Antibody variants against cuticle protein AMP4

The target is cuticle protein AMP4 from Decapoda.

Target sequence: MSEVMGSDAQLLSETSENQGDGNFAYSYSIDNGINVDAAGSPGTAGQSNIVGSYTVPLADGGFAVIRYIANEDGFQPESEILR

Starting antibody Fv, numbered sequentially along each chain: VH: QVQLVQSGAEVKKPGASVKVSCKASGYTFTNRDINWVRQATGQGLEWMGWINPNSGNTGYAQKFQGRVTMTRNTSISTAYMELSSLRSEDTAVYYCARRLLSPFGRALDYWGQGTTVTVSS VL: QSVLTQPPSVSAAPGQKVTISCSGSSSNIGYGGVSWYQQLPGTAPKLLIYDNNKRPSGIPDRFSGSKSGTSATLGITGLQTGDEADYYCGTSDVVANQVIVFGGGTKLTVL

Structure prediction before any mutation:
């Protein structure tokens, strides 16, 4: 688990939109290098379909970037390391 | 129908402050960050910072930290950018722009018409 | 002094194709989705491309974008005299702690 966001971590940006019809999007950044961006849409079986990306800071100062689709077939990530 | 309308041109002396307004319409103002970008004559675009209109949280480019303040009034769907201790180098067109929400990037989808700020002695 | 490098100018005849490059690093283009903006003379920038290759509604498909590694490219086909403008790339930079950084701009001359 990434470190719990507490008094030492500061939210840098946060934006969200919910259209009320099952379409939504959100984005946030934390000063420890966590960045999240996602968009959701209604699925054909009543589930949400989500496409998104996030970063996880690494101990060596780099980042793991995860890009994913989440739908009725589950979580389908691709990852990349930024140095 | 999304529209960002900015306040009019300003002429200021060095050392003064300027406050530019940006009134949003055609969408729910609190749902999107407002970003501020400036452009000196014949120069490129320079990002200054953002404000989340719902929370009031801000983030500023390091170059402007300590001189810029971004605020908003949600009841009139208006964002503000104030730049203090003006210098001639601050002469530029100042834009507000709305954050596009997308899965992989942080683009700016709608821009105000720009506000020219001239700093001269 | 932009961290994203674009050629200062490009030119091509009407009807032709042109590409505009944007070079950066792993902390910006390698990390974030790339956006492209058109700035016609005397006007505000207008978003052409986001998330590397997506077009907002109303942008014709003769504008295209791509990214490979730490470089991005804007393609414009069927050039028109109305395409004469400055073009900027943009993306996030996680090391510089900036939500968006812009390239220095490219002036497109048609003809």
């Amino acid at each position: 688990m990434s470190e719990v966001m507490g008094s030492d971590a500061q939210l840098l940006s946060e934006t969200s939109e919910n259209q009320g019809d099952g379409n939504f999007a959100y984005s946030y950044s934390i000063d420890n290098g966590i960045n999240v961006d996602a968009a959701g849409s209604p699925g054909t079986a009543g589930q949400s379909n989500i496409v998104g990306s996030y970063t996880v800071p690494l101990a060596d100062g780099g980042f793991a970037v995860i890009r994913y689709i989440a739908n009725e077939d589950g979580f389908q990530p691709e990852s990349e390391i930024l140095r | 129908q999304v529209q960002l309308v900015q306040s009019g041109a300003e002429v200021k002396k060095p050392g003064a402050s300027v406050k530019v307004s940006c009134k949003a319409s055609g969408y729910t103002f609190t749902n999107r960050d407002i970003n501020w970008v400036r452009q000196a004559t014949g120069q490129g675009l320079e990002w200054m910072g953002w404000i989340n209109p719902n929370s009031g949280n801000t983030g500023y480019a390091q170059k402007f930290q300590g001189r810029v303040t971004m605020t908003r009034n949600t009841s009139i769907s208006t964002a503000y950018m104030e730049l203090s201790s003006l210098r001639s180098e601050d002469t530029a067109v100042y834009y507000c722009a709305r954050r596009l929400l997308s899965p992989f990037g942080r683009a700016l989808d709608y821009w105000g018409q720009g506000t020219t700020v001239t700093v001269s002695s | 002094q932009s961290v994203l490098t674009q050629p200062p100018s490009v030119s091509a005849a009407p009807g032709q194709k042109v590409t505009i490059s944007c070079s950066g690093s792993s902390s910006n283009i390698g990390y974030g989705g790339v956006s492209w903006y058109q700035q016609l003379p005397g006007t505000a920038p207008k978003l052409l491309i986001y998330d590397n290759n997506k077009r907002p509604s109303g942008i014709p498909d003769r504008f295209s974008g791509s990214k490979s590694g730490t470089s991005a490219t804007l393609g414009i086909t069927g050039l028109q005299t109305g395409d004469e403008a400055d073009y900027y790339c943009g993306t996030s930079d996680v090391v510089a702690n900036q939500v968006i950084v812009f390239g220095g701009g490219t002036k497109l001359t048609v003809l």

All structures and outcomes described here are a model's predictions, plausible but untested by experiment.

The first mutant, H:F104Q, is predicted to impair binding (H: and L: mark the antibody's heavy and light chains, and target residues have no prefix). In CDR-H3, the phenylalanine lies against V51, G52, S53 and R67. The glutamine version cannot be placed reliably on the target, but a flexible, polar amide is probably a poor replacement for a broad, flat ring. The starting design remains the incumbent, the best design so far.

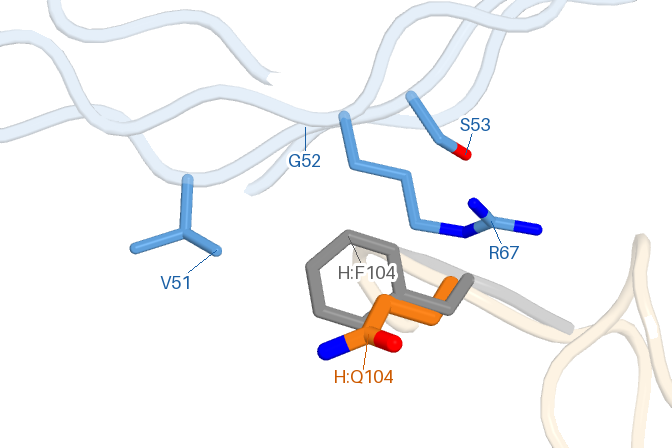
H:F104Q, with the old side chain in gray, the new one in orange, and target residues V51, G52, S53 and R67 in blue. The close-ups each come from a single predicted structure, whose polar contacts are dashed; some don't hold up in repeat predictions, and the text doesn't count them.

With H:N31Y in CDR-H1, the modelled interaction gets weaker. The asparagine rests against E17. Tyrosine may be too bulky there, although the mutant's structure is too uncertain to show this.

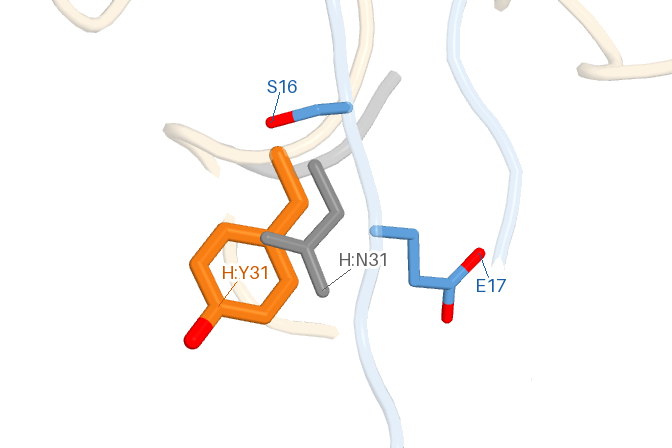
H:N31Y beside target residues S16 and E17.

H:S102R, in CDR-H3, is also predicted to impair binding. The serine only grazes D37 and A38, and the arginine has no dependable placement, so the contacts leave the result unexplained. A nearby acid evidently does not guarantee that a positive charge helps.

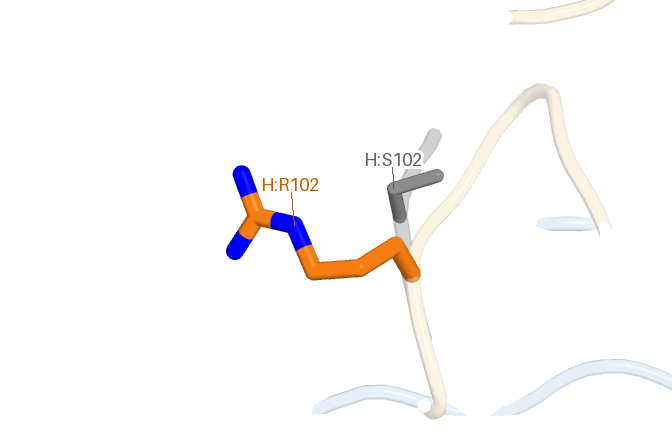
H:S102R, with no target residue near enough to be drawn.

The substitution H:D33H makes the modelled interaction much weaker. This CDR-H1 aspartate sits against T15 and hydrogen-bonds to it through both backbone and side chain. Histidine's position is unresolved, but its larger ring and the loss of negative charge could each upset this close polar fit.

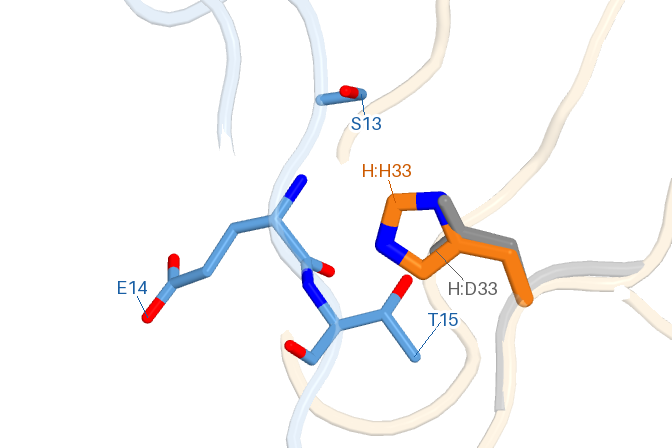
H:D33H laid onto the incumbent's pose, near S13, E14 and T15.

Combining H:D33V with H:L101I weakens the modelled interaction. Valine cannot supply the aspartate's side-chain hydrogen bond to T15, while isoleucine moves the branch point of a CDR-H3 leucine that fits against T15, S16, E17 and A25. No trustworthy structure emerges, and either substitution could be responsible.

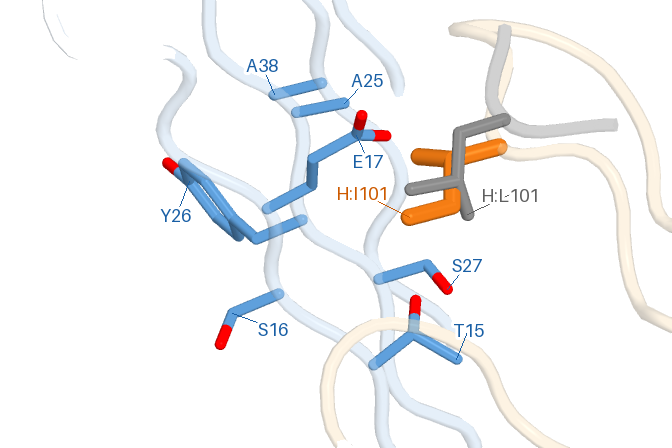
H:L101I among target residues including T15, S16, E17 and A25.

The pair H:N52L and H:P103L is predicted to impair binding. In CDR-H2, the asparagine hydrogen-bonds to the backbone of E14, which a leucine side chain cannot do. In CDR-H3, the proline touches A39 and V51, and its rigidity may position its backbone for a hydrogen bond to S53. The mutant's arrangement is uncertain, and the two effects cannot be separated.

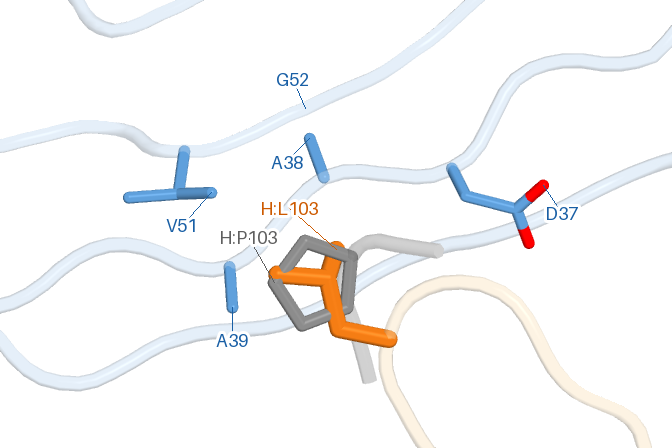
H:P103L near D37, A38, A39, V51 and G52.

With H:W50L in CDR-H2, the modelled interaction gets stronger. Tryptophan contacts L12 and S13, whereas leucine touches only S13, and over in CDR-L3, L:V94 gains a contact with G33. Perhaps the smaller side chain lets the rest of the antibody settle more comfortably. This mutant becomes the incumbent, and H:L50 is carried forward.

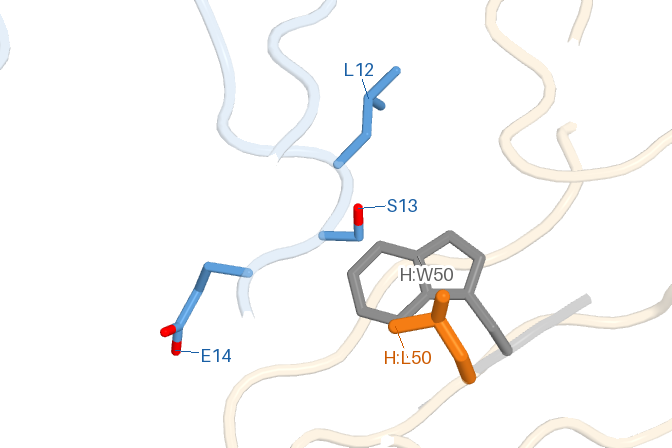
H:W50L alongside L12, S13 and E14.

Introducing H:P103Y and L:Y31S together leaves the modelled interaction much weaker. The proline again lies against A39 and V51, with backbone hydrogen bonding to S53. The CDR-L1 tyrosine covers N35, T55 and V65, and its backbone bonds to R67. Crowding at one site and lost packing at the other are both plausible, but there is no reliable structure to check.

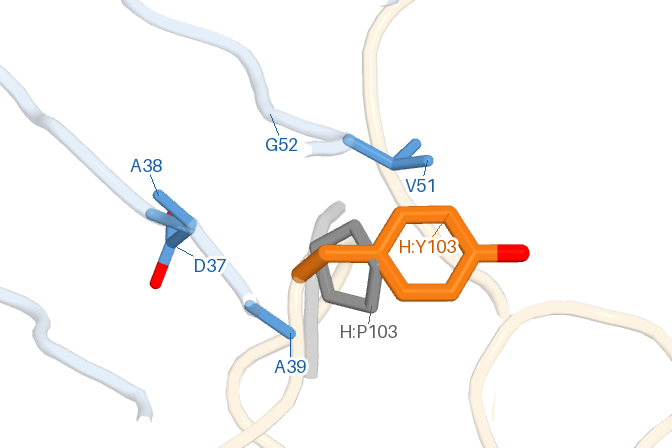
H:P103Y with D37, A38, A39, V51 and G52.

H:N52Q with L:V94S is predicted to impair binding severely. The asparagine hydrogen-bonds to both the backbone and side chain of E14, and the valine touches G33 and F63. Glutamine might overreach with its longer arm, and serine offers less nonpolar surface. Both ideas are inferences, since the mutant's placement is unclear.

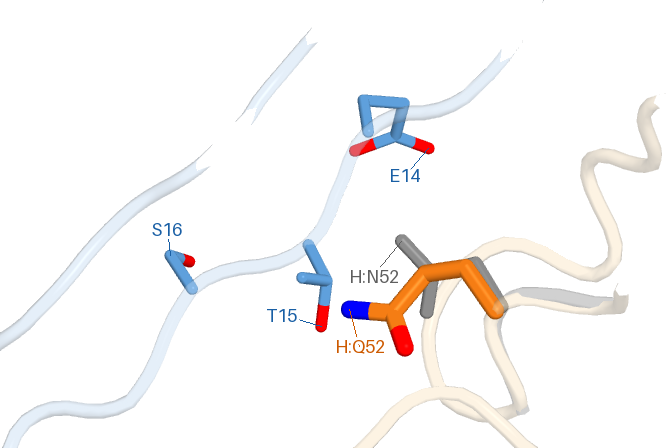
H:N52Q laid onto the incumbent's pose, beside E14, T15 and S16.

On its own, H:D33S weakens the modelled interaction. The incumbent's aspartate simply rests against T15, and serine keeps that contact while adding a hydrogen bond to E17. However, the antibody shifts. H:N31 leaves E17 to bond with the backbone of N18, H:L50 moves from S13 to T15, and H:R32 trades its salt bridge with E17 for plain packing. The lost charge pair may outweigh the new hydrogen bonds.

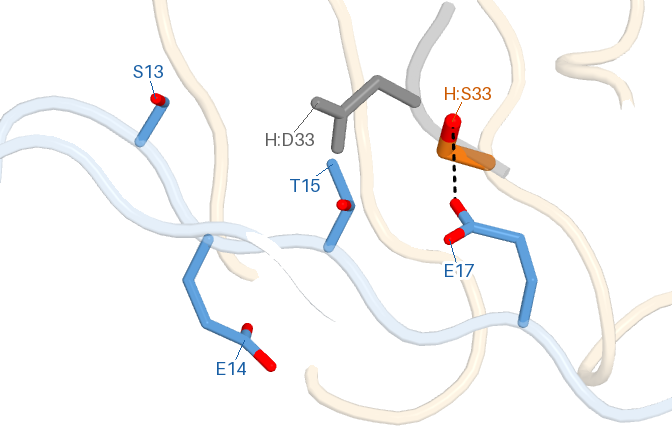
H:D33S with S13, E14, T15 and E17.

L:Y31W is predicted to improve binding. Tryptophan meets N35, T55 and V65 just as tyrosine does, while the backbone hydrogen bond to R67 disappears. With no new partner to explain the gain, a reasonable guess is that the larger ring covers the same patch more fully. L:W31 joins H:L50 in the incumbent.

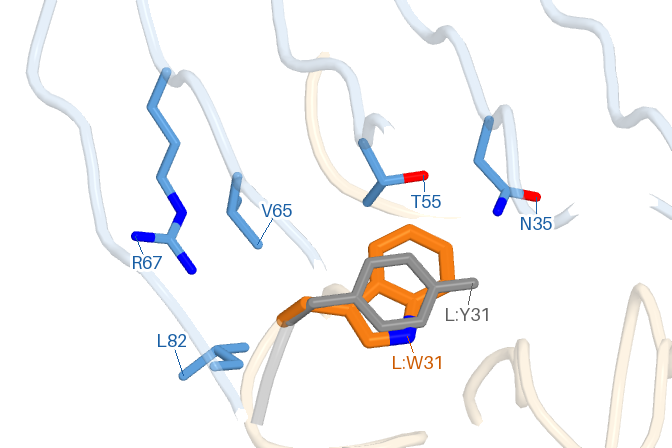
L:Y31W among N35, T55, V65, R67 and L82.

When H:N52F is paired with H:L101H, the modelled interaction gets much weaker. Phenylalanine lacks the amide that bonds to E14, and histidine puts a polar ring where leucine meets T15, S16 and A25. Neither new side chain can be located with confidence, so the blame stays undivided.

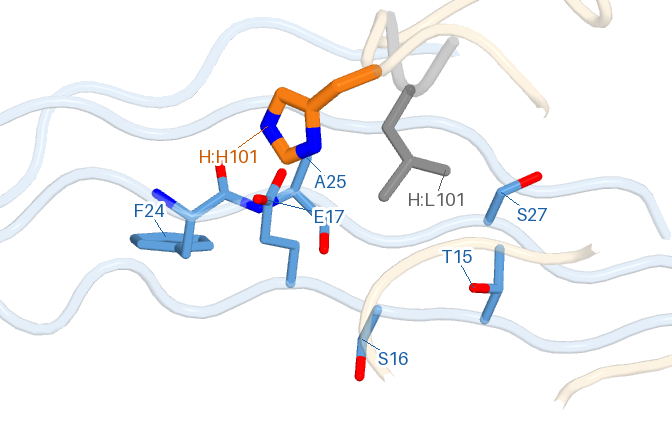
H:L101H laid onto the incumbent's pose, near target residues including T15, S16, E17 and A25.

Together, L:N52D and L:Q98H strengthen the modelled interaction. Neither original residue touches the target consistently. Now the aspartate in CDR-L2 forms a salt bridge with R67, and the histidine in CDR-L3 leans on N35 and hydrogen-bonds to T55. The antibody also shifts: H:D33 bonds to S13, H:N52 touches S13 and H:N57 bonds to Q10, while H:N31, H:D33 and H:L50 lose their packing against E17, T15 and S13, respectively. Both substitutions give polar target residues a complementary partner, but neither can be credited alone. Both enter the incumbent.

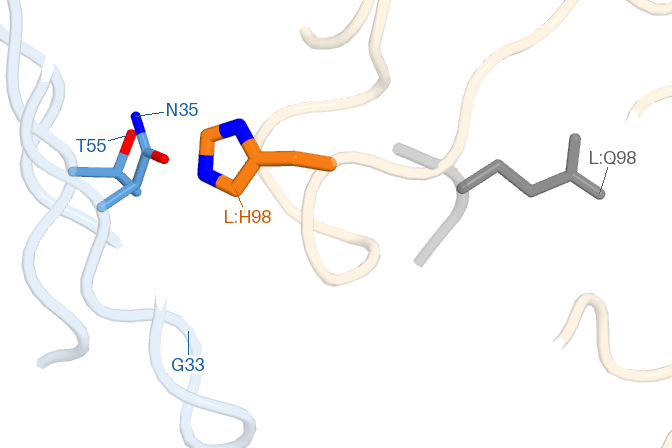
L:Q98H near G33, N35 and T55, with the previous binder laid onto the new pose.

H:R106Y is predicted to impair binding. This CDR-H3 arginine hydrogen-bonds to S29 and N35 and pairs with the negative charge of D37. Tyrosine merely brushes S29, and an added contact between H:P103 and A38 apparently cannot make up for the lost polar network.

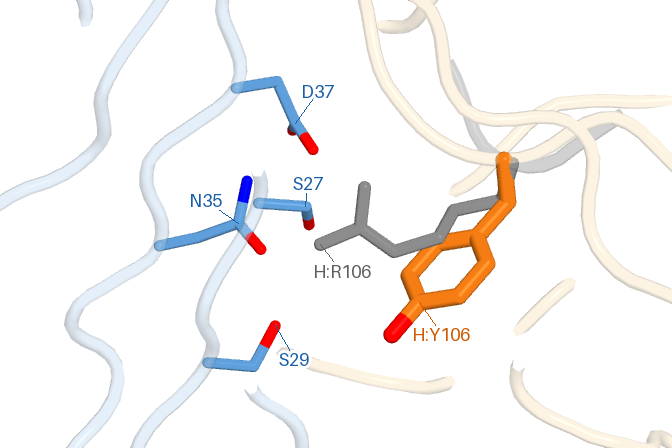
H:R106Y facing S27, S29, N35 and D37.

In the mutant carrying H:F104I and L:N97F, the modelled interaction is much weaker. The first substitution removes the ring that spans V51, G52, S53 and R67. The second removes a CDR-L3 amide that hydrogen-bonds to the backbones of D31 and G33. Both losses could matter, though the new contacts cannot be established.

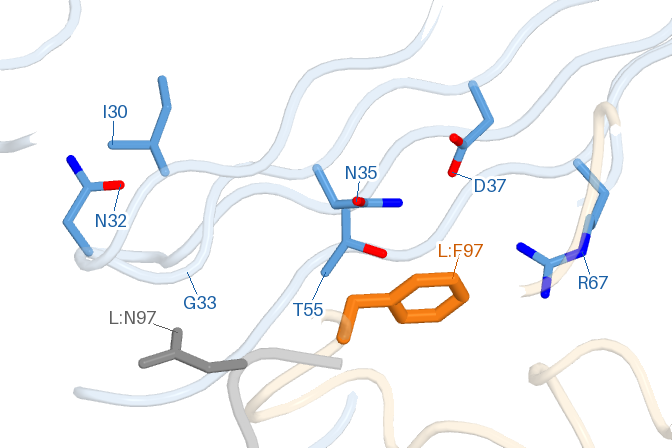
L:N97F among target residues including I30, N32, G33 and N35.

L:S27G leaves predicted binding essentially unchanged. Serine and glycine alike only skim L82 from CDR-L1, which suggests a peripheral position. The hydrogen bond from H:N57 to Q10 disappears without evident cost. The incumbent keeps its serine.

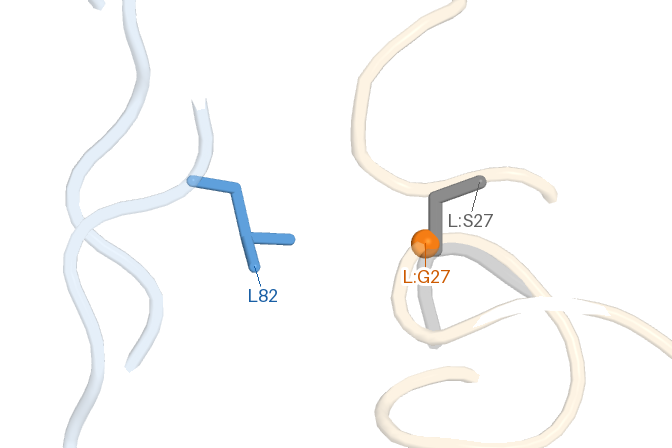
L:S27G next to target residue L82.

The reversion L:W31Y makes the modelled interaction much weaker. In the incumbent's shifted pose, tryptophan lies against V65, I66, R67, E78, S79, E80 and L82, and hydrogen-bonds to E80. Tyrosine reaches only T55 and V65, with a backbone hydrogen bond to R67. Although L:V94 gains a contact with T55, R67 loses both its salt bridge to L:D52 and its bond to the backbone of L:G32, and H:N57 releases Q10. The choice of ring matters more here than before L:N52D and L:Q98H, probably because tryptophan now supports a wider network.

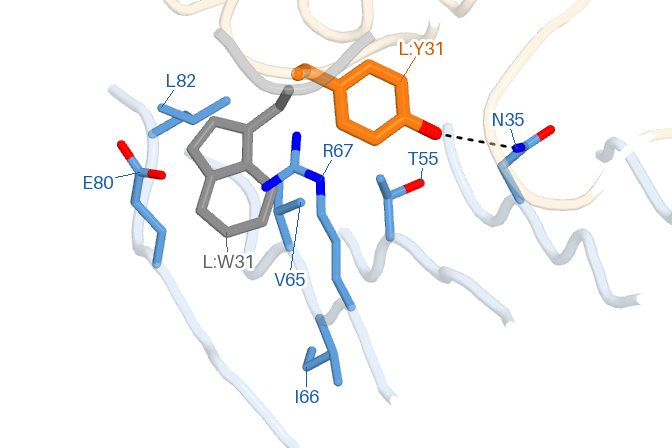
L:W31Y surrounded by N35, T55, V65, I66, R67, E80 and L82.

The best design of the series carries H:W50L, L:Y31W, L:N52D and L:Q98H. Its interface is modelled with confidence, and its predicted interaction is much stronger than that of the starting design.

Final sequence: VH: QVQLVQSGAEVKKPGASVKVSCKASGYTFTNRDINWVRQATGQGLEWMGLINPNSGNTGYAQKFQGRVTMTRNTSISTAYMELSSLRSEDTAVYYCARRLLSPFGRALDYWGQGTTVTVSS VL: QSVLTQPPSVSAAPGQKVTISCSGSSSNIGWGGVSWYQQLPGTAPKLLIYDDNKRPSGIPDRFSGSKSGTSATLGITGLQTGDEADYYCGTSDVVANHVIVFGGGTKLTVL

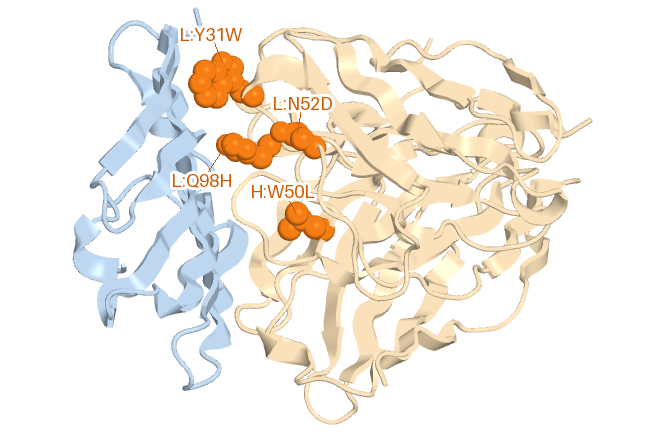
The final complex, with the target in pale blue, the binder in pale orange, and side chains that differ from the start as orange spheres.

Against AMP4, the predictions favor aromatic rings around R67: tryptophan at L:31, reaching V65 and E78 to E80, and phenylalanine at H:104, covering V51 to S53. They also favor complementary charges, with H:R99 and H:R106 facing D37, H:R32 facing E17, and L:D52 facing R67. Of these four, only H:R106 is tested alone, and L:D52 is favored in combination with L:H98, which meets N35 and T55.

Along the target stretch from L12 to E17, the preference is for modest side chains: asparagine at H:31, aspartate at H:33 and leucine at H:50. Paired substitutions suggest, less firmly, keeping the backbone-binding amides of H:N52 and L:N97 and the nonpolar shapes of H:L101, H:P103 and L:V94. The predictions argue against bulky rings at H:31, H:33 and H:50, against arginine at H:102, and against giving up a salt bridge or shrinking either aromatic ring beside R67.